Biochemist: The target is a ricin B lectin domain-containing protein from Streptomyces.

Target sequence: MASPGGAAPAAAGGTKIRSEYRMLFADVEAASFADGARVIQYPADDSLPNQRFDFVGHGDGTYEIVARHSGKCLDVYDASQADGAGVIQWPCNGDGNQRWRLEGVGGGAYQLRVMHSGKCLEASWSGTPGEQLRQYSCNGAVNQRWSLWS

Starting minibinder: MLSYDEVKAAITALLDDESLSDEEFARRALELIESSSDPRVAGALTVIDIAMADPGGRSNIRSDVRRTLELFEDNPKLAEYAARAYERRRR

The predicted pose of the binder on its target:
């Protein structure tokens, strides 16, 4: 039986990734092109090209999440196994710390599980614009729930 | 204080100097950027700072600086955003 139609977002101008906690968006800090630039939570601004991502599938149900402005991938720093390890952008290399599974959690939201550690993308509980996104053990909390916007 | 055009020209000369290591490029570029208040250059500081802090990374610092300056050249709102983000980080 064929899959019902993929979880992958398909938006011509890229996809915005919004935290269900405080409704802040994934944002490559400073619109930087740097390897290692932080990925932060920040209010929506449609003029910012650094808030748009492409989900590039690899045929196994995982995705690279590619920042459109830079062409670089969301990456858990140093392939760390630790809770709290920050998310950065980095040249896309196919490694597990740059591969994410979108797992539906109801209400049109997803958790984003990174494959190297099995942990989830998490927004800062501070709710403060400019705080870095991180990985954390998946716990179902609202700051680990994400919706995808065109 | 150097104008944006003067700083951009000087950084471009450093970018084109293949005899400089990435570290030497970064040090000299920072000095030039500090001589300007234009947000189009200030926004490029994050590229240099992050590249210099990455002990084992594969930095494309020169390419990234070029791409940054090109993006910001005609996008003053983005350049201002980037400069503010950089100020936030430095605190």
């Amino acid at each position: 039986m064929a899959s019902p139609g993929g979880a992958a977002p398909a938006a011509a101008g890229g996809t915005k990734i919004r935290s269900e906690y405080r409704m802040l968006f994934a944002d490559v800090e400073a619109a930087s092109f740097a390897d290692g630039a932080r990925v932060i939570q920040y209010p929506a601004d449609d003029s910012l090209p650094n808030q748009r991502f492409d989900f590039v599938g690899h045929g196994d149900g995982t995705y690279e999440i590619v920042a459109r402005h830079s062409g670089k991938c969301l990456d858990v720093y140093d392939a760390s196994q630790a809770d709290g390890a920050g998310v950065i952008q980095w040249p896309c290399n196919g490694d597990g710390n740059q591969r994410w599974r979108l797992e539906g959690v109801g209400g049109g939201a997803y958790q984003l599980r990174v494959m190297h550690s099995g942990k989830c993308l998490e927004a800062s509980w501070s709710g403060t614009p400019g705080e870095q996104l991180r990985q954390y053990s998946c716990n179902g909390a609202v700051n680990q729930r994400w919706s995808l916007w065109s | 204080m150097l104008s944006y055009d003067e700083v951009k020209a000087a950084i471009t000369a450093l970018l084109d100097d293949e005899s400089l290591s990435d570290e030497e490029f970064a040090r000299r570029a920072l000095e030039l950027i500090e001589s300007s208040s234009d947000p189009r250059v200030a926004g490029a500081l994050t590229v240099i700072d992050i590249a210099m802090a990455d002990p084992g990374g594969r930095s494309n610092i020169r390419s990234d600086v070029r791409r940054t300056l090109e993006l910001f050249e005609d996008n003053p709102k983005l350049a201002e955003y980037a400069a503010r983000a950089y100020e936030r980080r430095r605190r």

Structural biologist: Every structure and binding outcome here is a model's prediction, not a measurement.

Biochemist: The first round replaces binder residues with I50V+G57E+R89D. What happens?

Structural biologist: The starting design has no reliable placement on the target, so the old residues have no known partners. The predicted effect is negative. The variant is also unplaced, leaving no contacts to explain why.

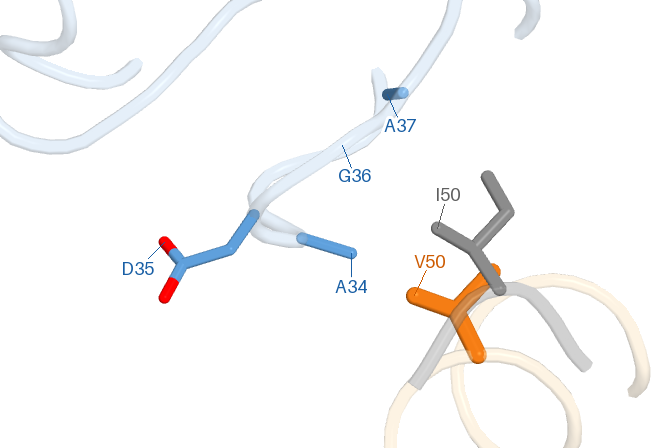
Binder replacement I50V near target A34, D35, G36 and A37, with the old side chain gray, the new one orange and target residues blue. Dashes in these pictures mark polar contacts in a single prediction; the discussion ignores those that don't recur across predictions.

Biochemist: What about T46Y+I50S+T68F?

Structural biologist: These sit in binder helices 3 and 4, with no established contacts. Again the predicted effect is negative, and the binding position stays uncertain.

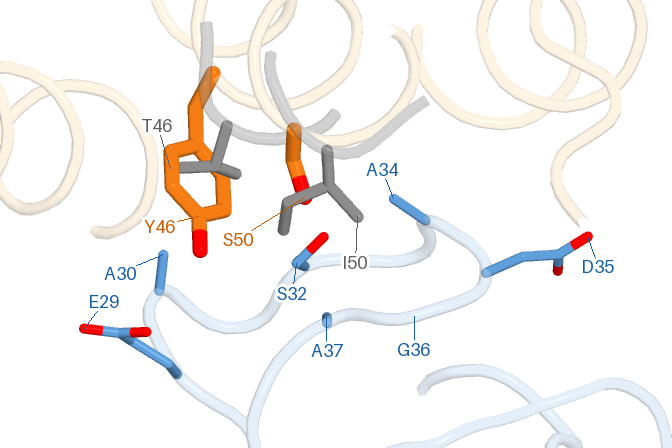
T46Y+I50S with target E29, A30, S32 and A34 through A37.

Biochemist: And V47I alone?

Structural biologist: This enlarges a helix 3 side chain with no known partner. It has a negative predicted effect, unexplained because neither design docks convincingly.

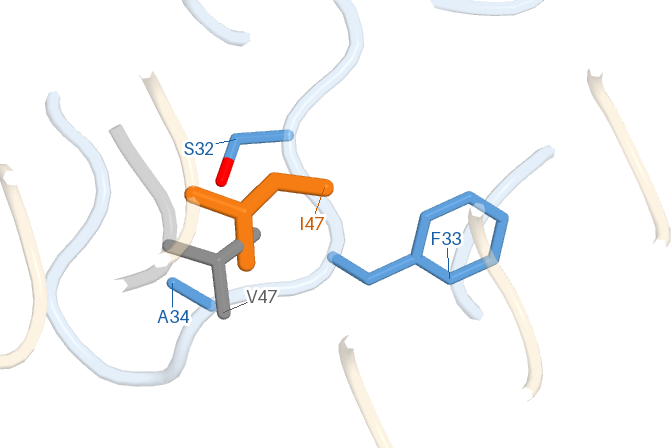
V47I beside target S32, F33 and A34.

Biochemist: Next comes I50V+R67Q+A82D.

Structural biologist: These span helices 3, 4 and 5, still without assignable contacts. The predicted effect is negative and no dependable placement emerges, so the start remains the best design so far.

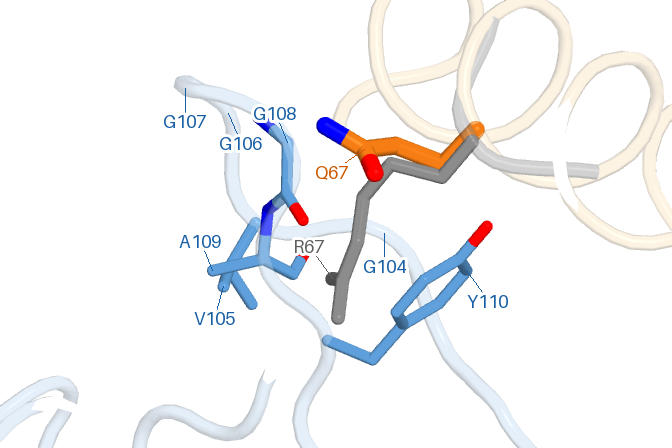
R67Q with target G104 through Y110, the old binder superimposed on the variant's pose.

Biochemist: How does T46F+N60Q+D64N fare?

Structural biologist: The old residues, in helix 3, a loop and helix 4, have no defined partners. The predicted effect is positive, and all three replacements carry forward. The binder now settles on a target loop. Its F46 rests against target E29 and A30, and its Q60 hydrogen-bonds to target D35. Binder N64 lies against target F33 and hydrogen-bonds to that residue's backbone and to target K72. Unlike aspartate, asparagine can donate hydrogen bonds and carries no charge near D35. That may help, but no replacement is isolated.

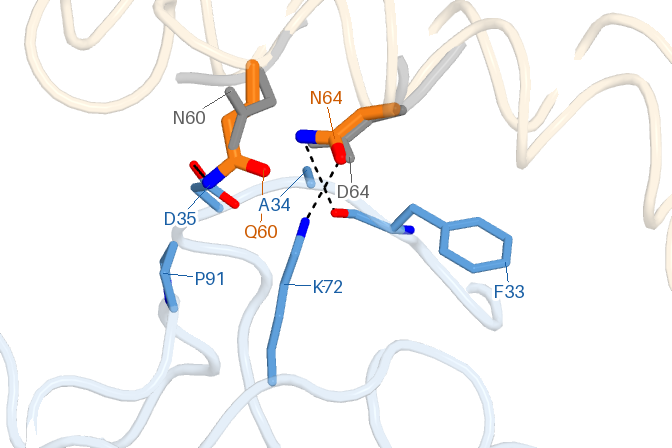
D64N+N60Q with target F33, A34, D35, K72 and P91.

Biochemist: From there, what does L78I+Y81W+A82V do?

Structural biologist: All are in helix 5. Binder L78 contacts target A31 and P49, and binder A82 meets target A30. Binder Y81 hydrogen-bonds to target D27 and nestles among target A30, Y42 and L48. The predicted effect is strongly negative. The binder loses its defined placement, perhaps because bulkier or differently branched side chains disrupt a close fit.

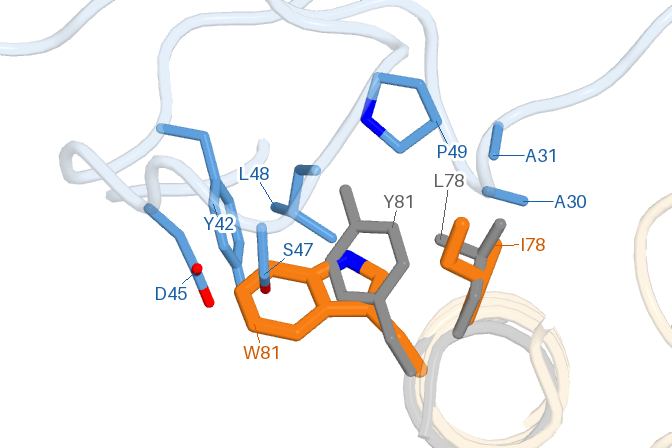
Y81W+L78I with target A30, A31, Y42, D45, S47, L48 and P49, the variant superimposed on the earlier design's pose.

Biochemist: What about V41L+G57S+R67M?

Structural biologist: Binder V41, in helix 3, has no stable contact, and G57, in a loop, only grazes target D35 and W90. Binder R67 lies against target F33 and S70 and hydrogen-bonds to the S70 backbone, but sits near the likewise positive target K72.

This round has a strongly positive predicted effect and gives the best design so far. Binder L41 makes no lasting contact, S57 meets target D35 and hydrogen-bonds to its backbone, and M67 keeps the F33 contact. Binder N64 gains a hydrogen bond to target D35, while binder Y81 adds one to the target A30 backbone and reaches A31. Less charge repulsion and a better grip on D35 could both contribute.

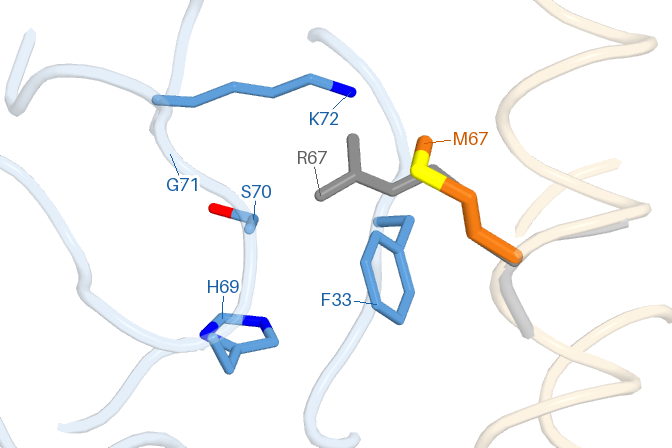
R67M with target F33, H69, S70, G71 and K72.

Biochemist: Then Q60H+N64S+F72Y?

Structural biologist: Binder Q60 hydrogen-bonds to target D35, N64 links target F33, D35 and K72, and binder F72 brushes target A30 and A31. The predicted effect is negative. Binder H60 keeps the D35 bond and touches target P91, and Y72 hydrogen-bonds to the target A30 backbone. But binder S64 holds only F33, a loss that may outweigh those gains.

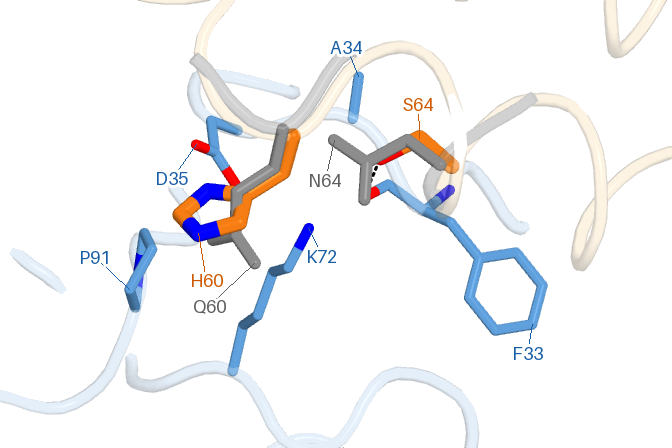
N64S+Q60H with target F33, A34, D35, K72 and P91.

Biochemist: What does N64S do by itself?

Structural biologist: It shortens that same link among target F33, D35 and K72. Alone, too, its predicted effect is negative. Serine keeps F33 but loses the other partners, and binder Q60 also releases D35. Asparagine's longer amide probably organizes this polar cluster.

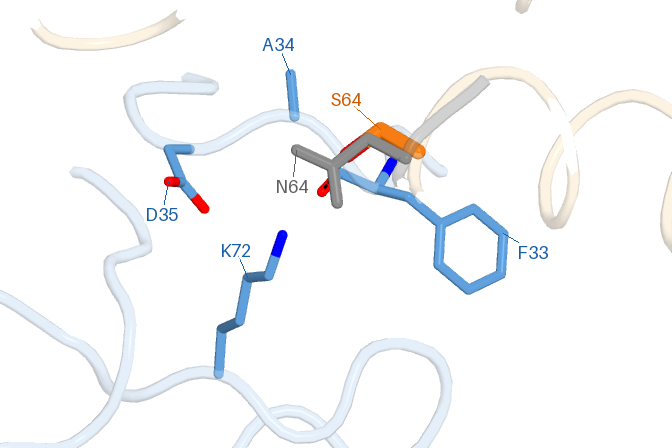
N64S with target F33, A34, D35 and K72.

Biochemist: And I50E+D54N+Q60M?

Structural biologist: Binder I50 covers target A34 and A37, D54 skims target Y77, and Q60 bonds to target D35. Here the predicted effect is strongly negative. Binder E50 retains only A34, N54 and M60 have no stable partners, and N64 loses D35. Placing a charge against alanines and removing a hydrogen-bond donor are both plausible costs.

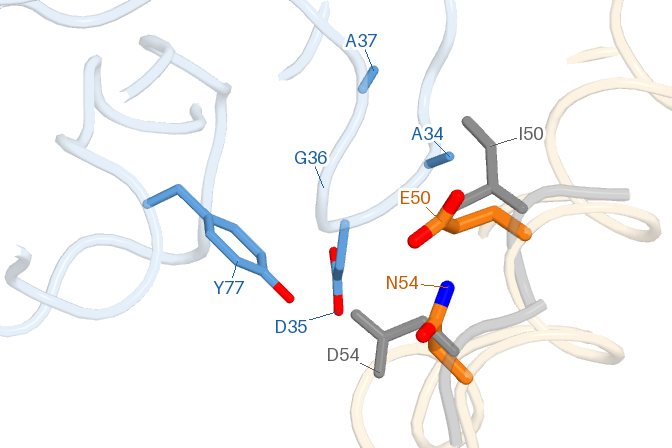
I50E+D54N with target A34 through A37 and Y77.

Biochemist: How about V47M+N64S+M67R?

Structural biologist: Binder V47 touches target A34, N64 holds its polar cluster, and M67 rests on target F33. The result is a strongly negative predicted effect. Binder M47 reaches F33 and A34, and R67 keeps F33 while bonding to the target H69 backbone. Yet binder S64 hardly engages, Q60 loses target D35, and binder K77 loses target S47. The drop exceeds that of N64S alone, so the added bulk or restored charge probably contributes.

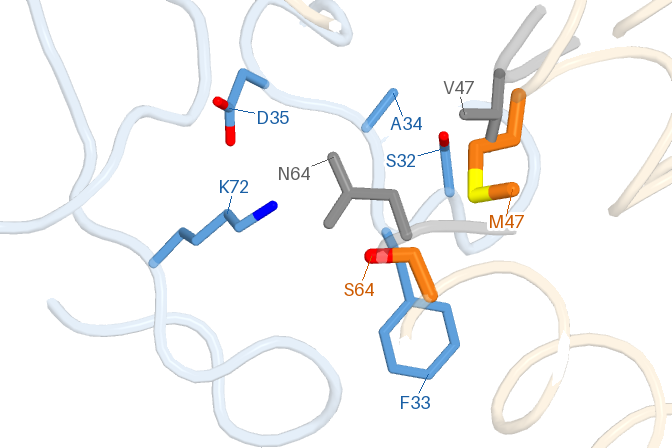
N64S+V47M with target S32, F33, A34, D35 and K72.

Biochemist: What follows from M52A+M67Q+R84E?

Structural biologist: Binder M52 has no persistent partner, M67 contacts target F33, and R84 just brushes target Y42. The predicted effect is neutral, so nothing carries forward. Binder A52 and E84 make no stable contacts, while Q67 still meets F33. In this design, a long uncharged side chain seems sufficient there.

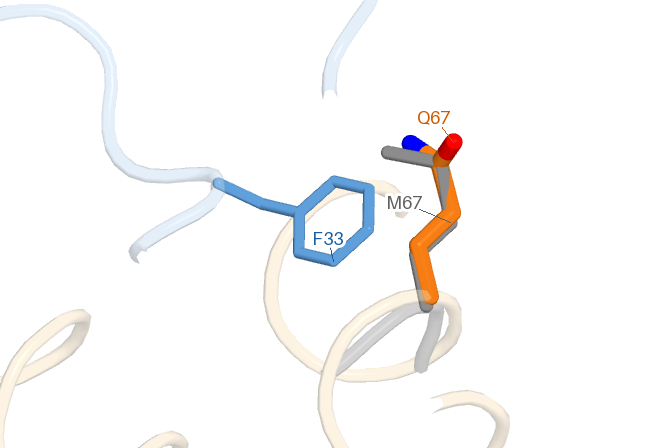
M67Q beside target F33.

Biochemist: And Y81M?

Structural biologist: Binder Y81 hydrogen-bonds to target D27, N50 and the A30 backbone, and lies against target A30, A31, Y42 and L48. The predicted effect is essentially nil, and tyrosine stays. Methionine gives up the hydrogen bonds and Y42 but keeps A30, A31 and L48, suggesting that nonpolar filling matters more here.

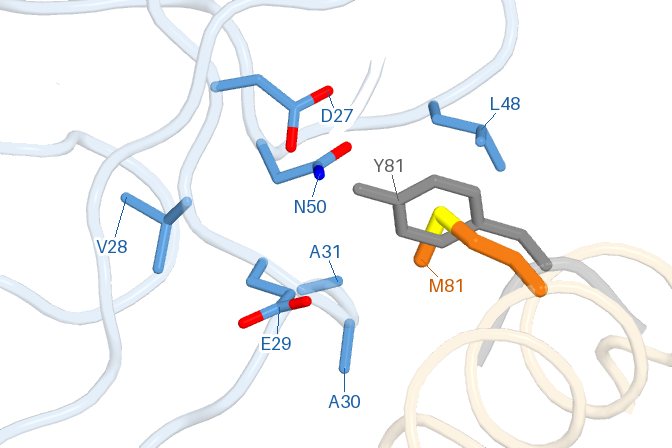
Y81M with target D27 through A31, L48 and N50.

Biochemist: What about Y86L?

Structural biologist: Binder Y86, in helix 5, has no stable target contact. The predicted effect is positive, making this the best design so far. Leucine has no stable contact either. Binder K77 even loses its salt bridge to target D45 and its hold on S47, and binder R88 nears the positive target R38. The contacts don't explain the gain.

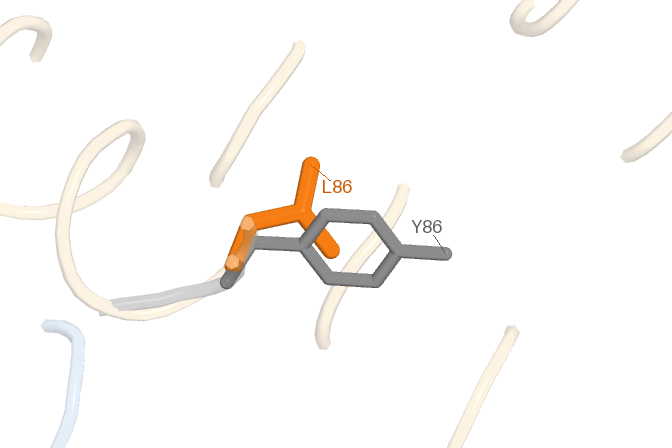
Y86L, with no target residue close enough to draw.

Biochemist: And I50F?

Structural biologist: Binder I50 sits on target A34 and A37. The predicted effect is strongly negative. Phenylalanine keeps both and adds target G36, while binder K77 regains target D45 and S47. Those contacts don't account for the loss, though the rigid ring may fit poorly against this loop.

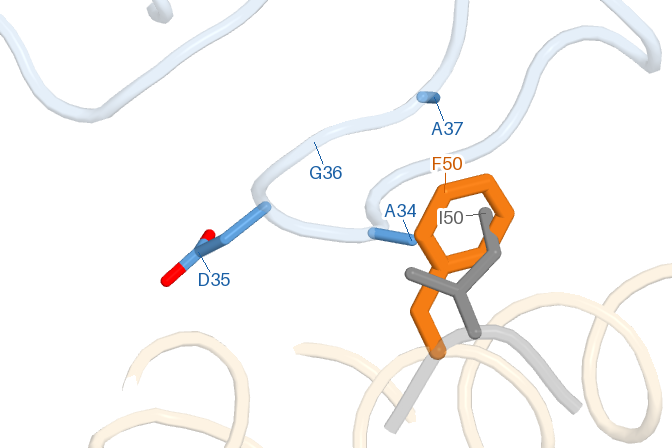
I50F with target A34, D35, G36 and A37.

Biochemist: Which design is best overall?

Structural biologist: The one carrying V41L+T46F+G57S+N60Q+D64N+R67M+Y86L. It has a confidently modelled interface and is predicted to bind far better than the start.

Its sequence is: MLSYDEVKAAITALLDDESLSDEEFARRALELIESSSDPRLAGALFVIDIAMADPGSRSQIRSNVRMTLELFEDNPKLAEYAARALERRRR

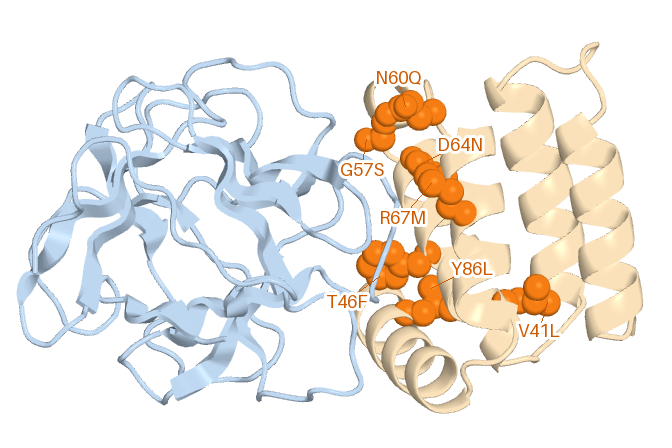
The final complex, with the target pale blue, the binder pale orange and side chains differing from the start as orange spheres.

Biochemist: So what does this target want from a binder?

Structural biologist: The predictions favor nonpolar cover over the target loop from E29 to A37. Binder F46, L78, A82 and A85 surround target A30 and A31, binder V47 and I50 cover target A34, and binder M67 and L71 meet target F33. Binder position 81 takes tyrosine or methionine, and 67 tolerates glutamine.

They also favor neutral hydrogen-bonding side chains around target D35: binder S57, Q60 and especially N64, which also reaches target F33 and K72. Binder R88 adds a salt bridge to target E29, and leucine is preferred over tyrosine at binder position 86 for unclear reasons.

The clearest things to avoid are serine at binder position 64 and phenylalanine at 50. Combined replacements also caution against glutamate at 50, methionine at 60, arginine at 67 and crowding the contact face of helix 5.